The binder covered a long, mostly helical surface on an HTH araC/xylS-type domain-containing protein from Chryseobacterium, where hydrophobic patches lay between clusters of basic side chains. Every statement about binding here rests on computed structures and outcomes, not on experiments.

Target sequence: MGTSLFLNPENETTCSTLISLIEQEYKGASRTELLKAYLKAFCIIIGEQITPQEPLQNDRQRIQELVGLIEKYYITHKETKFYAEKLKISTHHLNDIVRLLRGTTVKKMINQRVVLEAKRELSFGPLL

Starting binder, an 83-residue minibinder: SSLRELLAALLDRFERLQNDIDVFQEDLAYIKMMVKKGGADKNPQIRRHIRFLDEVLRKAKELKERVEEAIEEVLAAIEAAAQ

This is the structural model for those sequences.
């Protein structure tokens, strides 16, 4: 296995340039919005070179389904087990996926959505 | 009130930042797995790039925490004004 097996020559050059721009900005003025733009460009280029394994693709889809389920049910169902059952996987497996891809737990995702809604209710309501 | 308008704006910023962090976290997780499976995780230059991207993600999370702190300050001000 080579050290650059996921980079083609043209994208390798672009990635190296983007990293240099990020380092230069990070060490200098550290303009936040410019750093974010460079990081997004870097992630796009890297994402183009990476062919996700089929299991990882399925797990990304499960995260999207989980987000949709939380949005639909967070008021009435606050336990991880409910969402795991809807996704037809174990609670342990669901939390492993969420930890791997989002760096968090299902319980934290649910709680954050509940807290966000409570804070929204203290502001002006939705625009409709 | 202007405090509630500020709260709404901060909540919008928090959600946008969280969405950006989620996308970056997922992409970085994919990058780390592919680098490890390809054996490139022992390459010093690749490790330096990964550590730098981890640092950027950490700083994004710190920014989200500061927005969250601002939200809590505004909530406290709204509560105080309601007394």
């Amino acid at each position: 296995m080579g050290t650059s097996l996921f980079l083609n020559p043209e994208n390798e050059t672009t990635c190296s340039t983007l990293i240099s721009l990020i380092e230069q900005e990070y060490k200098g003025a550290s303009r936040t919005e410019l750093l974010k733009a460079y990081l997004k460009a870097f992630c796009i280029i890297i994402g183009e070179q990476i062919t996700p394994q089929e299991p990882l693709q399925n797990d990304r889809q499960r995260i999207q389904e989980l987000v949709g389920l939380i949005e639909k049910y967070y008021i009435t169902h606050k336990e991880t087990k409910f969402y795991a059952e809807k996704l037809k996987i174990s609670t342990h497996h669901l939390n492993d996926i969420v930890r791997l891809l989002r760096g968090t737990t299902v319980k934290k995702m649910i709680n954050q959505r509940v807290v966000l809604e409570a804070k929204r209710e203290l502001s002006f309501g939705p625009l409709l | 009130s202007s405090l509630r308008e500020l709260l709404a704006a901060l909540l919008d910023r928090f959600e946008r930042l969280q969405n950006d962090i989620d996308v970056f976290q997922e992409d970085l997780a994919y990058i780390k797995m592919m680098v490890k499976k390809g054996g490139a995780d022992k390459n010093p230059q690749i490790r330096r790039h990964i550590r730098f991207l981890d640092e950027v993600l950490r700083k994004a999370k710190e920014l989200k925490e500061r927005v969250e702190e601002a939200i809590e300050e505004v909530l406290a001000a709204i509560e105080a004004a309601a007394q």

The binder's first helix set D12 and E15 against target R120, D22 against target R102, and E26 and D27 against target R60. Its second helix reached target I19, Y26, F42 and K119. Each trial made swaps in the binder's parent sequence, the best design up to that point, and was compared with it.

Trial 1 paired R4M with L11F and was predicted to be severely damaging. In the first helix, R4 had donated a hydrogen bond to the backbone of target L122, which methionine cannot do, and L11 had rested against target K119 and R120. The variant could not be placed reliably, so neither swap could be singled out.

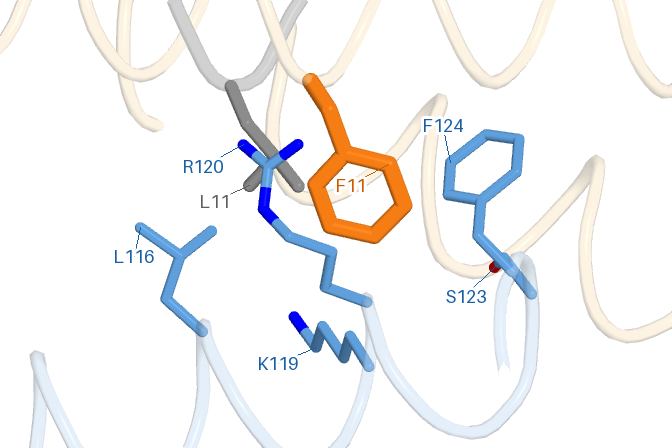
L11F near target K119, R120 and S123, with the old side chain gray, the new one orange and target residues blue. Each close-up shows one of several predicted models, with close polar atoms joined by dashes; the text counts only contacts that most of the models share.

Trial 2, E5Q with E15K, was far less likely to bind, by the model. Binder E5 had no lasting contact, but E15 had leaned on target L116 and formed a salt bridge with R120. No dependable pose emerged, though repulsion between the new lysine and that arginine was a plausible cause.

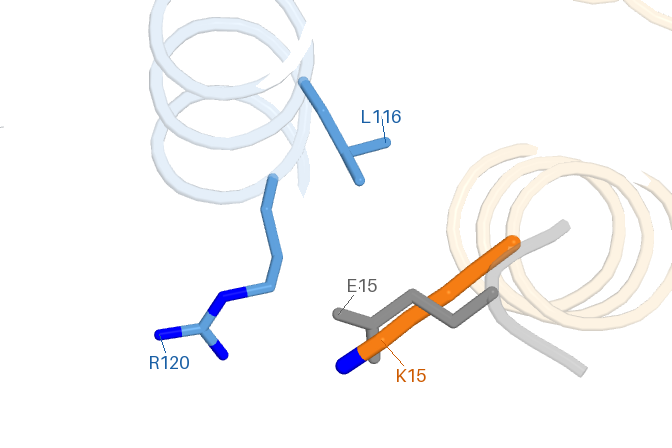
E15K beside target L116 and R120.

In trial 3, D20F and L75A were predicted to boost binding. The first-helix aspartate had made no steady contact, whereas phenylalanine settled against target T32, L35 and K36, probably burying unused nonpolar surface. In the second helix, A75 only grazed target K119 and L122, where leucine had fitted closely. The ring seemed the likelier contributor, and both swaps entered the parent sequence.

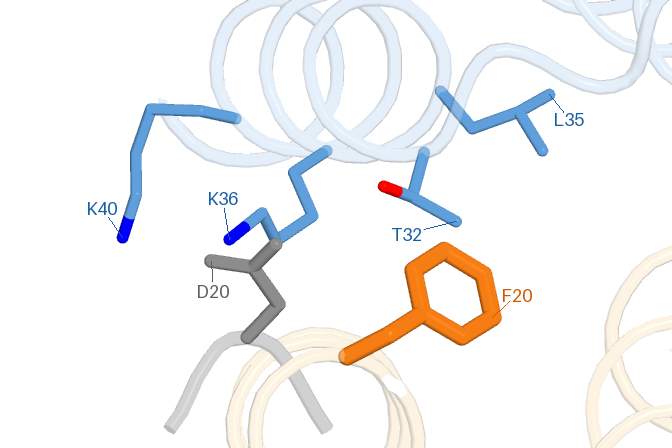
D20F with target T32, L35 and K36.

Trial 4 combined E26M, I71L and E72A, which were predicted to be tolerated. Methionine gave up binder E26's salt bridge with target R102 but lay against that arginine and I63. Positions 71 and 72 lost touch with target K119, sacrificing another salt bridge. Neither ion pair appeared essential, but with no gain the parent sequence stayed.

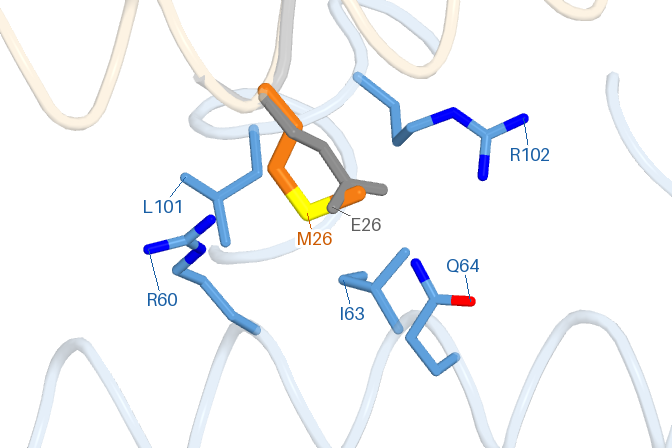
E26M among target R60, I63 and R102.

Y30T and A75L, in trial 5, were predicted to destabilize the complex. Midway along the first helix, Y30 had spanned target C43, L56 and R60, while the shorter threonine reached only C43. The restored L75 found no steady partner. Losing the ring's broad coverage probably accounted for the decline.

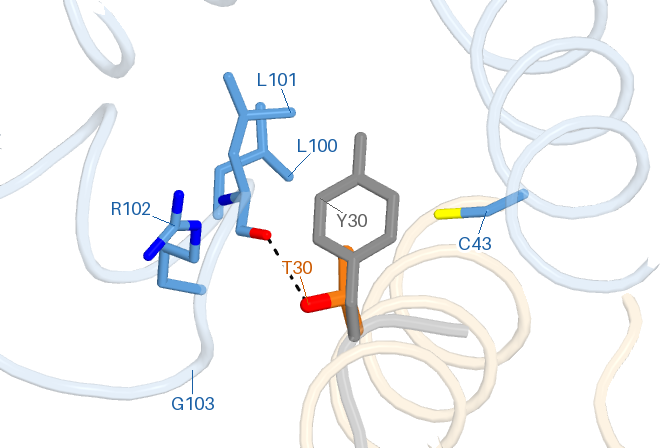
Y30T near target C43, with the old binder laid onto the new pose.

Trial 6 introduced E26D, I46V and K64R, and predicted binding was essentially unchanged. Aspartate kept the salt bridge with target R102, although the shorter side chain no longer nestled against L101 and R102. Binder positions 46 and 64 had no regular target contact before or after. Nothing was carried forward.

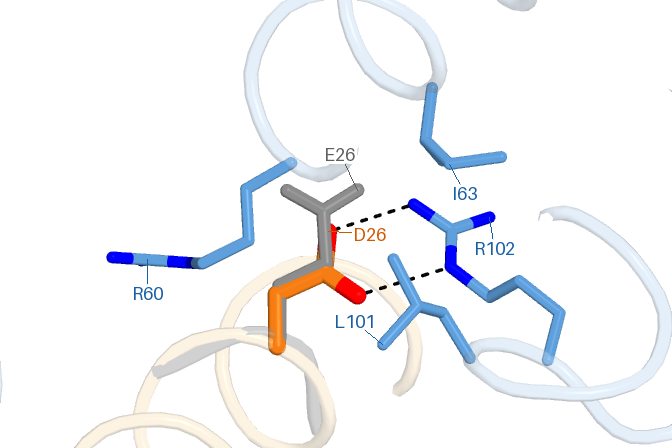
E26D alongside target L101 and R102.

With A8E and F24L, trial 7 was expected to be a much weaker binder. Glutamate exchanged A8's backbone hydrogen bond to target R120 for a salt bridge with it and a hydrogen bond to S123, while L24 still met target L39. These contacts alone did not explain the drop. Elsewhere, binder R4 lost its bond to target L122 and F20 left target T32, suggesting that the first helix sat differently.

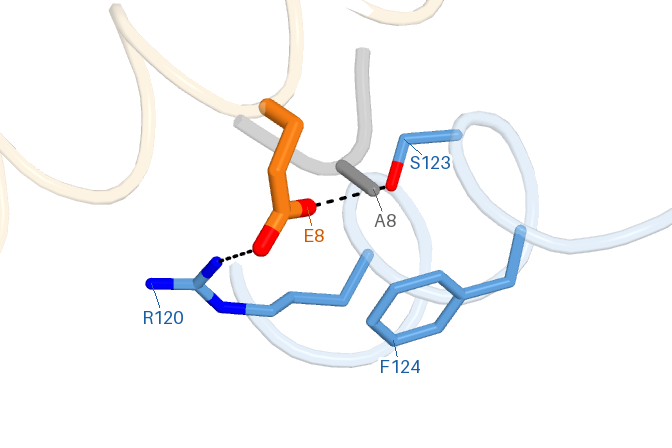
A8E next to target R120, S123 and F124.

Trial 8 brought R16K, F52R and A82Q, together predicted to be advantageous. In the second helix, F52 had covered target I19, I22, E23 and Y26, and arginine retained only I19. Binder K16 and Q82 made glancing new contacts. The pose shifted, however, and binder R13 gained hydrogen bonds to target S30 and the backbone of Y26 and G28. The benefit may have come from this reseating, and all three swaps joined the parent sequence.

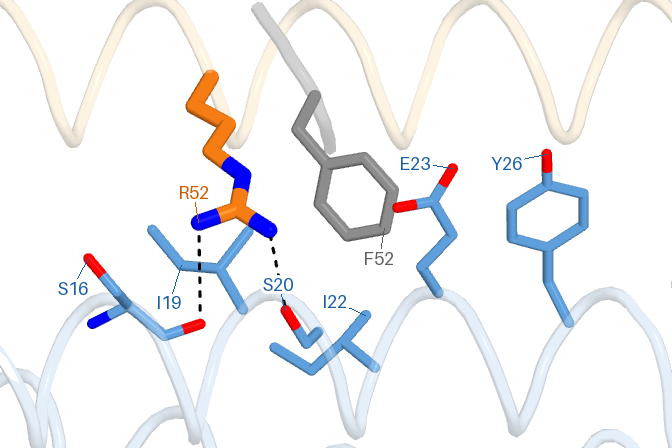
F52R facing target I19, I22, E23 and Y26.

Trial 9, comprising F20N, E26D and M34L, was predicted to diminish binding sharply. Binder F20 had by now occupied a pocket lined by target I22, E25, Y26, S30, R31, T32 and L35. Asparagine added hydrogen bonds there but covered less of it. D26 lost the glutamate's salt bridges with target R60 and R102, so a swap tolerated earlier behaved differently in this setting. L34 merely brushed the region around target I50, where methionine had rested on Q49.

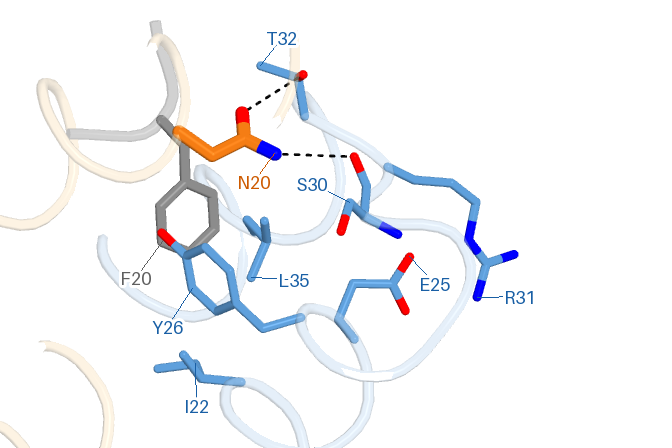
F20N amid target Y26, S30, T32 and L35.

Trial 10 made E15N and L63E, which were predicted to destabilize the complex greatly. Asparagine reduced the salt bridge with target R120 to a hydrogen bond and left L116, and binder D12's bridge to R120 vanished too. In the second helix, E63 hydrogen-bonded to target Y26 in place of leucine's nonpolar contact. Neither new bond seemed to repay what it displaced.

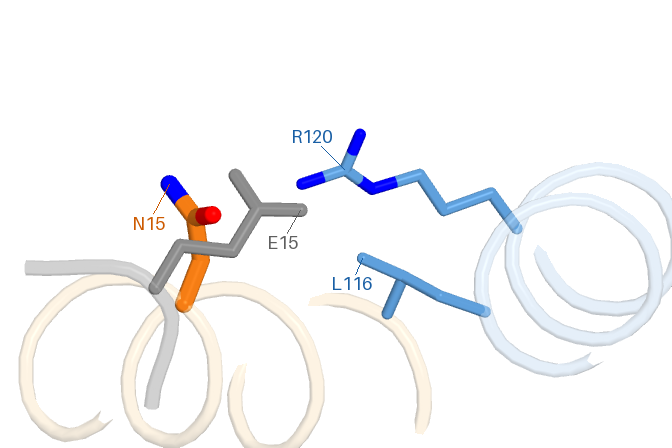
E15N with target L116 and R120.

For trial 11, F20N, K59R and I71V gave a design less likely to bind, by the model. Binder R59 preserved the salt bridge to target E23 but lost contact with Y26, and V71 stayed against target K119. N20 again traded coverage for hydrogen bonds, while its neighbor V23 lost target T32 and L35. The recurrence suggested that this pocket preferred a large ring to a small amide.

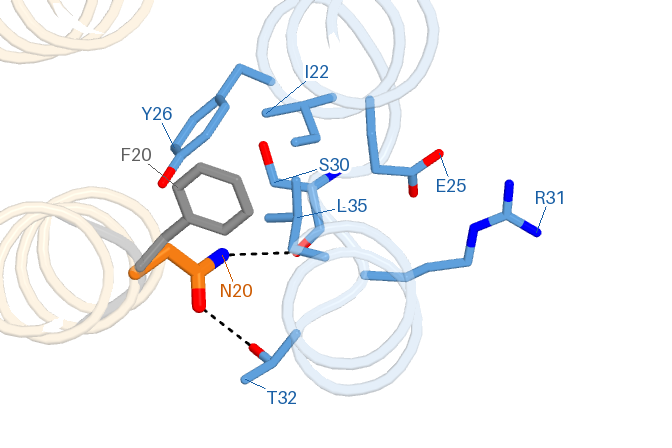
F20N surrounded by target I22, Y26, T32 and L35.

R13H and Y30F, the swaps of trial 12, were predicted to be highly damaging. Histidine made none of binder R13's hydrogen bonds to target S30 and the backbone of Y26, K27 and G28, probably for lack of reach. F30 still touched target L56 and R60, but lost I50, P52 and the tyrosine's hydrogen bond to the L56 backbone. Either loss could have been responsible.

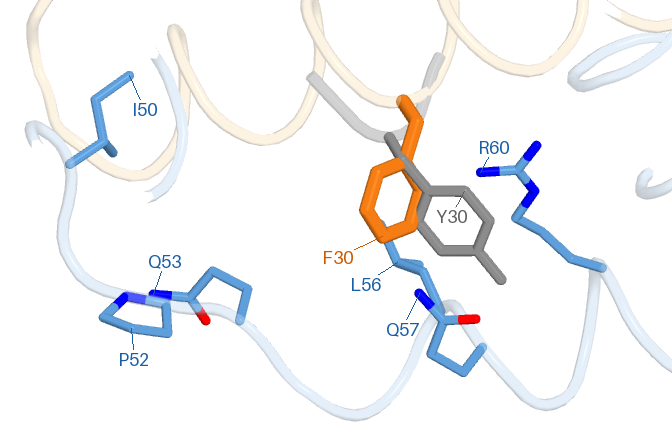
Y30F near target I50, P52, L56 and R60.

Trial 13 joined L7V to M34L and was expected to be a far weaker binder. Near the start of the first helix, L7 had pressed against target L122 and S123, whereas valine only skimmed K119 and S123. Binder A8 and D12 also lost their bonds to target R120. L34 shifted contact from target Q49 to I50 and P52. The shorter valine may have loosened the helix end, though M34L could have contributed.

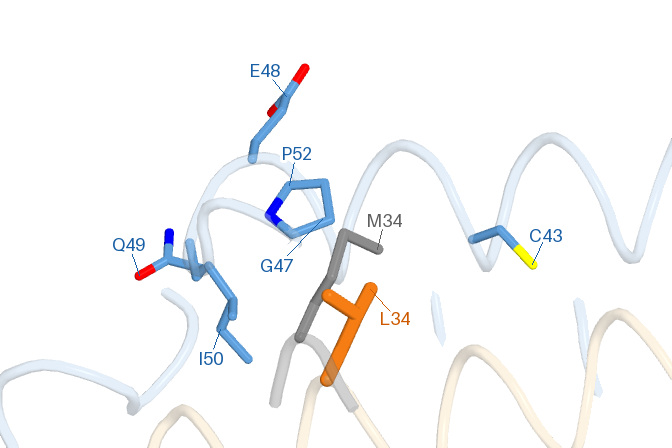
M34L beside target Q49, I50 and P52.

In trial 14, L11E and F20Y were predicted to be roughly neutral. Binder E11 lost leucine's contacts with target K119 and R120, despite its complementary charge. Y20 remained against target E25, Y26, S30 and L35 and added a hydrogen bond to the I22 backbone, consistent with an aromatic preference there. The parent sequence was retained.

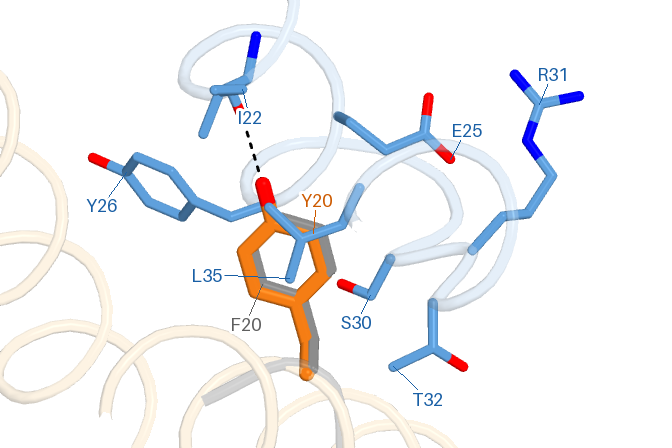
F20Y with target I22, Y26 and L35, the old binder laid onto the new pose.

Trial 15, E72D with E79L, was predicted to stabilize the complex. Late in the second helix, D72 kept the salt bridge to target K119, and L79 lay against target L122 as glutamate had. The contacts revealed little, although leucine plausibly suited that hydrophobic neighbor better than a charged group. Both swaps passed into the parent sequence.

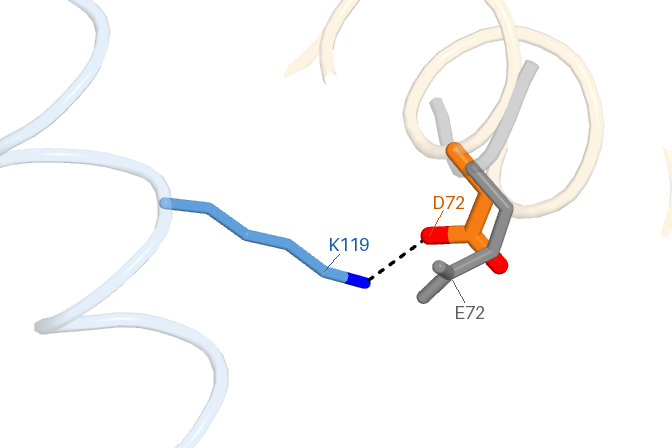
E72D opposite target K119.

V56A and I71V, in trial 16, were predicted to be tolerated. Alanine scarcely reached target E23 and Y26, which binder V56 had contacted, and V71 still met target K119. Binder K59 lost its salt bridge to target E23, but new ones from R52 to E23 and from E68 to K119 perhaps compensated. Neither swap was kept.

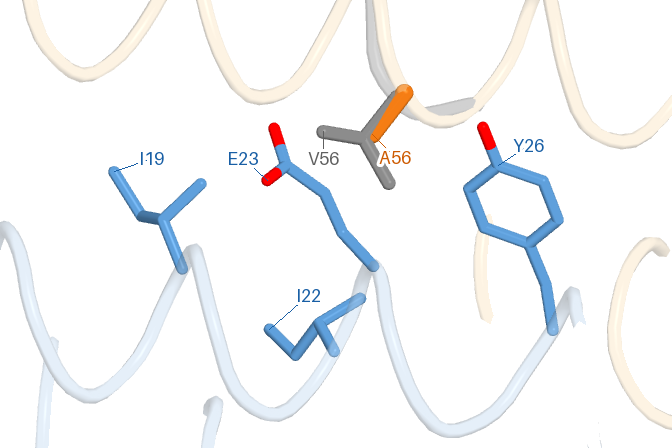
V56A near target I19, I22, E23 and Y26.

The best design was that of trial 15, carrying R16K, D20F, F52R, E72D, L75A, E79L and A82Q. It was expected to be a much stronger binder than the start, with a confidently modelled interface.

Final sequence: SSLRELLAALLDRFEKLQNFIDVFQEDLAYIKMMVKKGGADKNPQIRRHIRRLDEVLRKAKELKERVEEAIDEVAAAILAAQQ

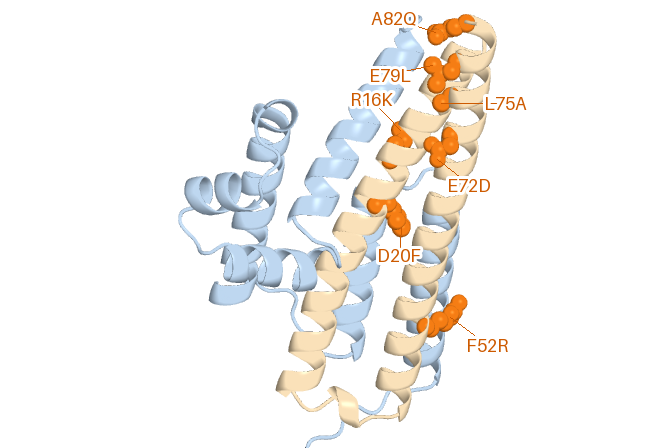
The whole final complex, target pale blue and binder pale orange, with side chains that differ from the start as orange spheres.

For this target, the predictions favored an aromatic ring at binder position 20, filling the pocket around target Y26 and L35, and tyrosine at 30, lying across target I50 and L56. They favored acids at 12 and 15 facing target R120, and arginine at 13 bonding to the target's Y26 to S30 stretch. The best design also kept acids at 22, 26 and 27 for target R102 and R60, phenylalanine at 24 against target L39, and leucines at 7 and 79 around target L122. Binder positions 71 and 72 appeared more forgiving.

The predictions argued against removing the negative charge at 15, shortening 7, 13 or 30, and trading broad nonpolar contact for a few hydrogen bonds, as with asparagine at 20. Because swaps always came in groups, each of these preferences remained an inference.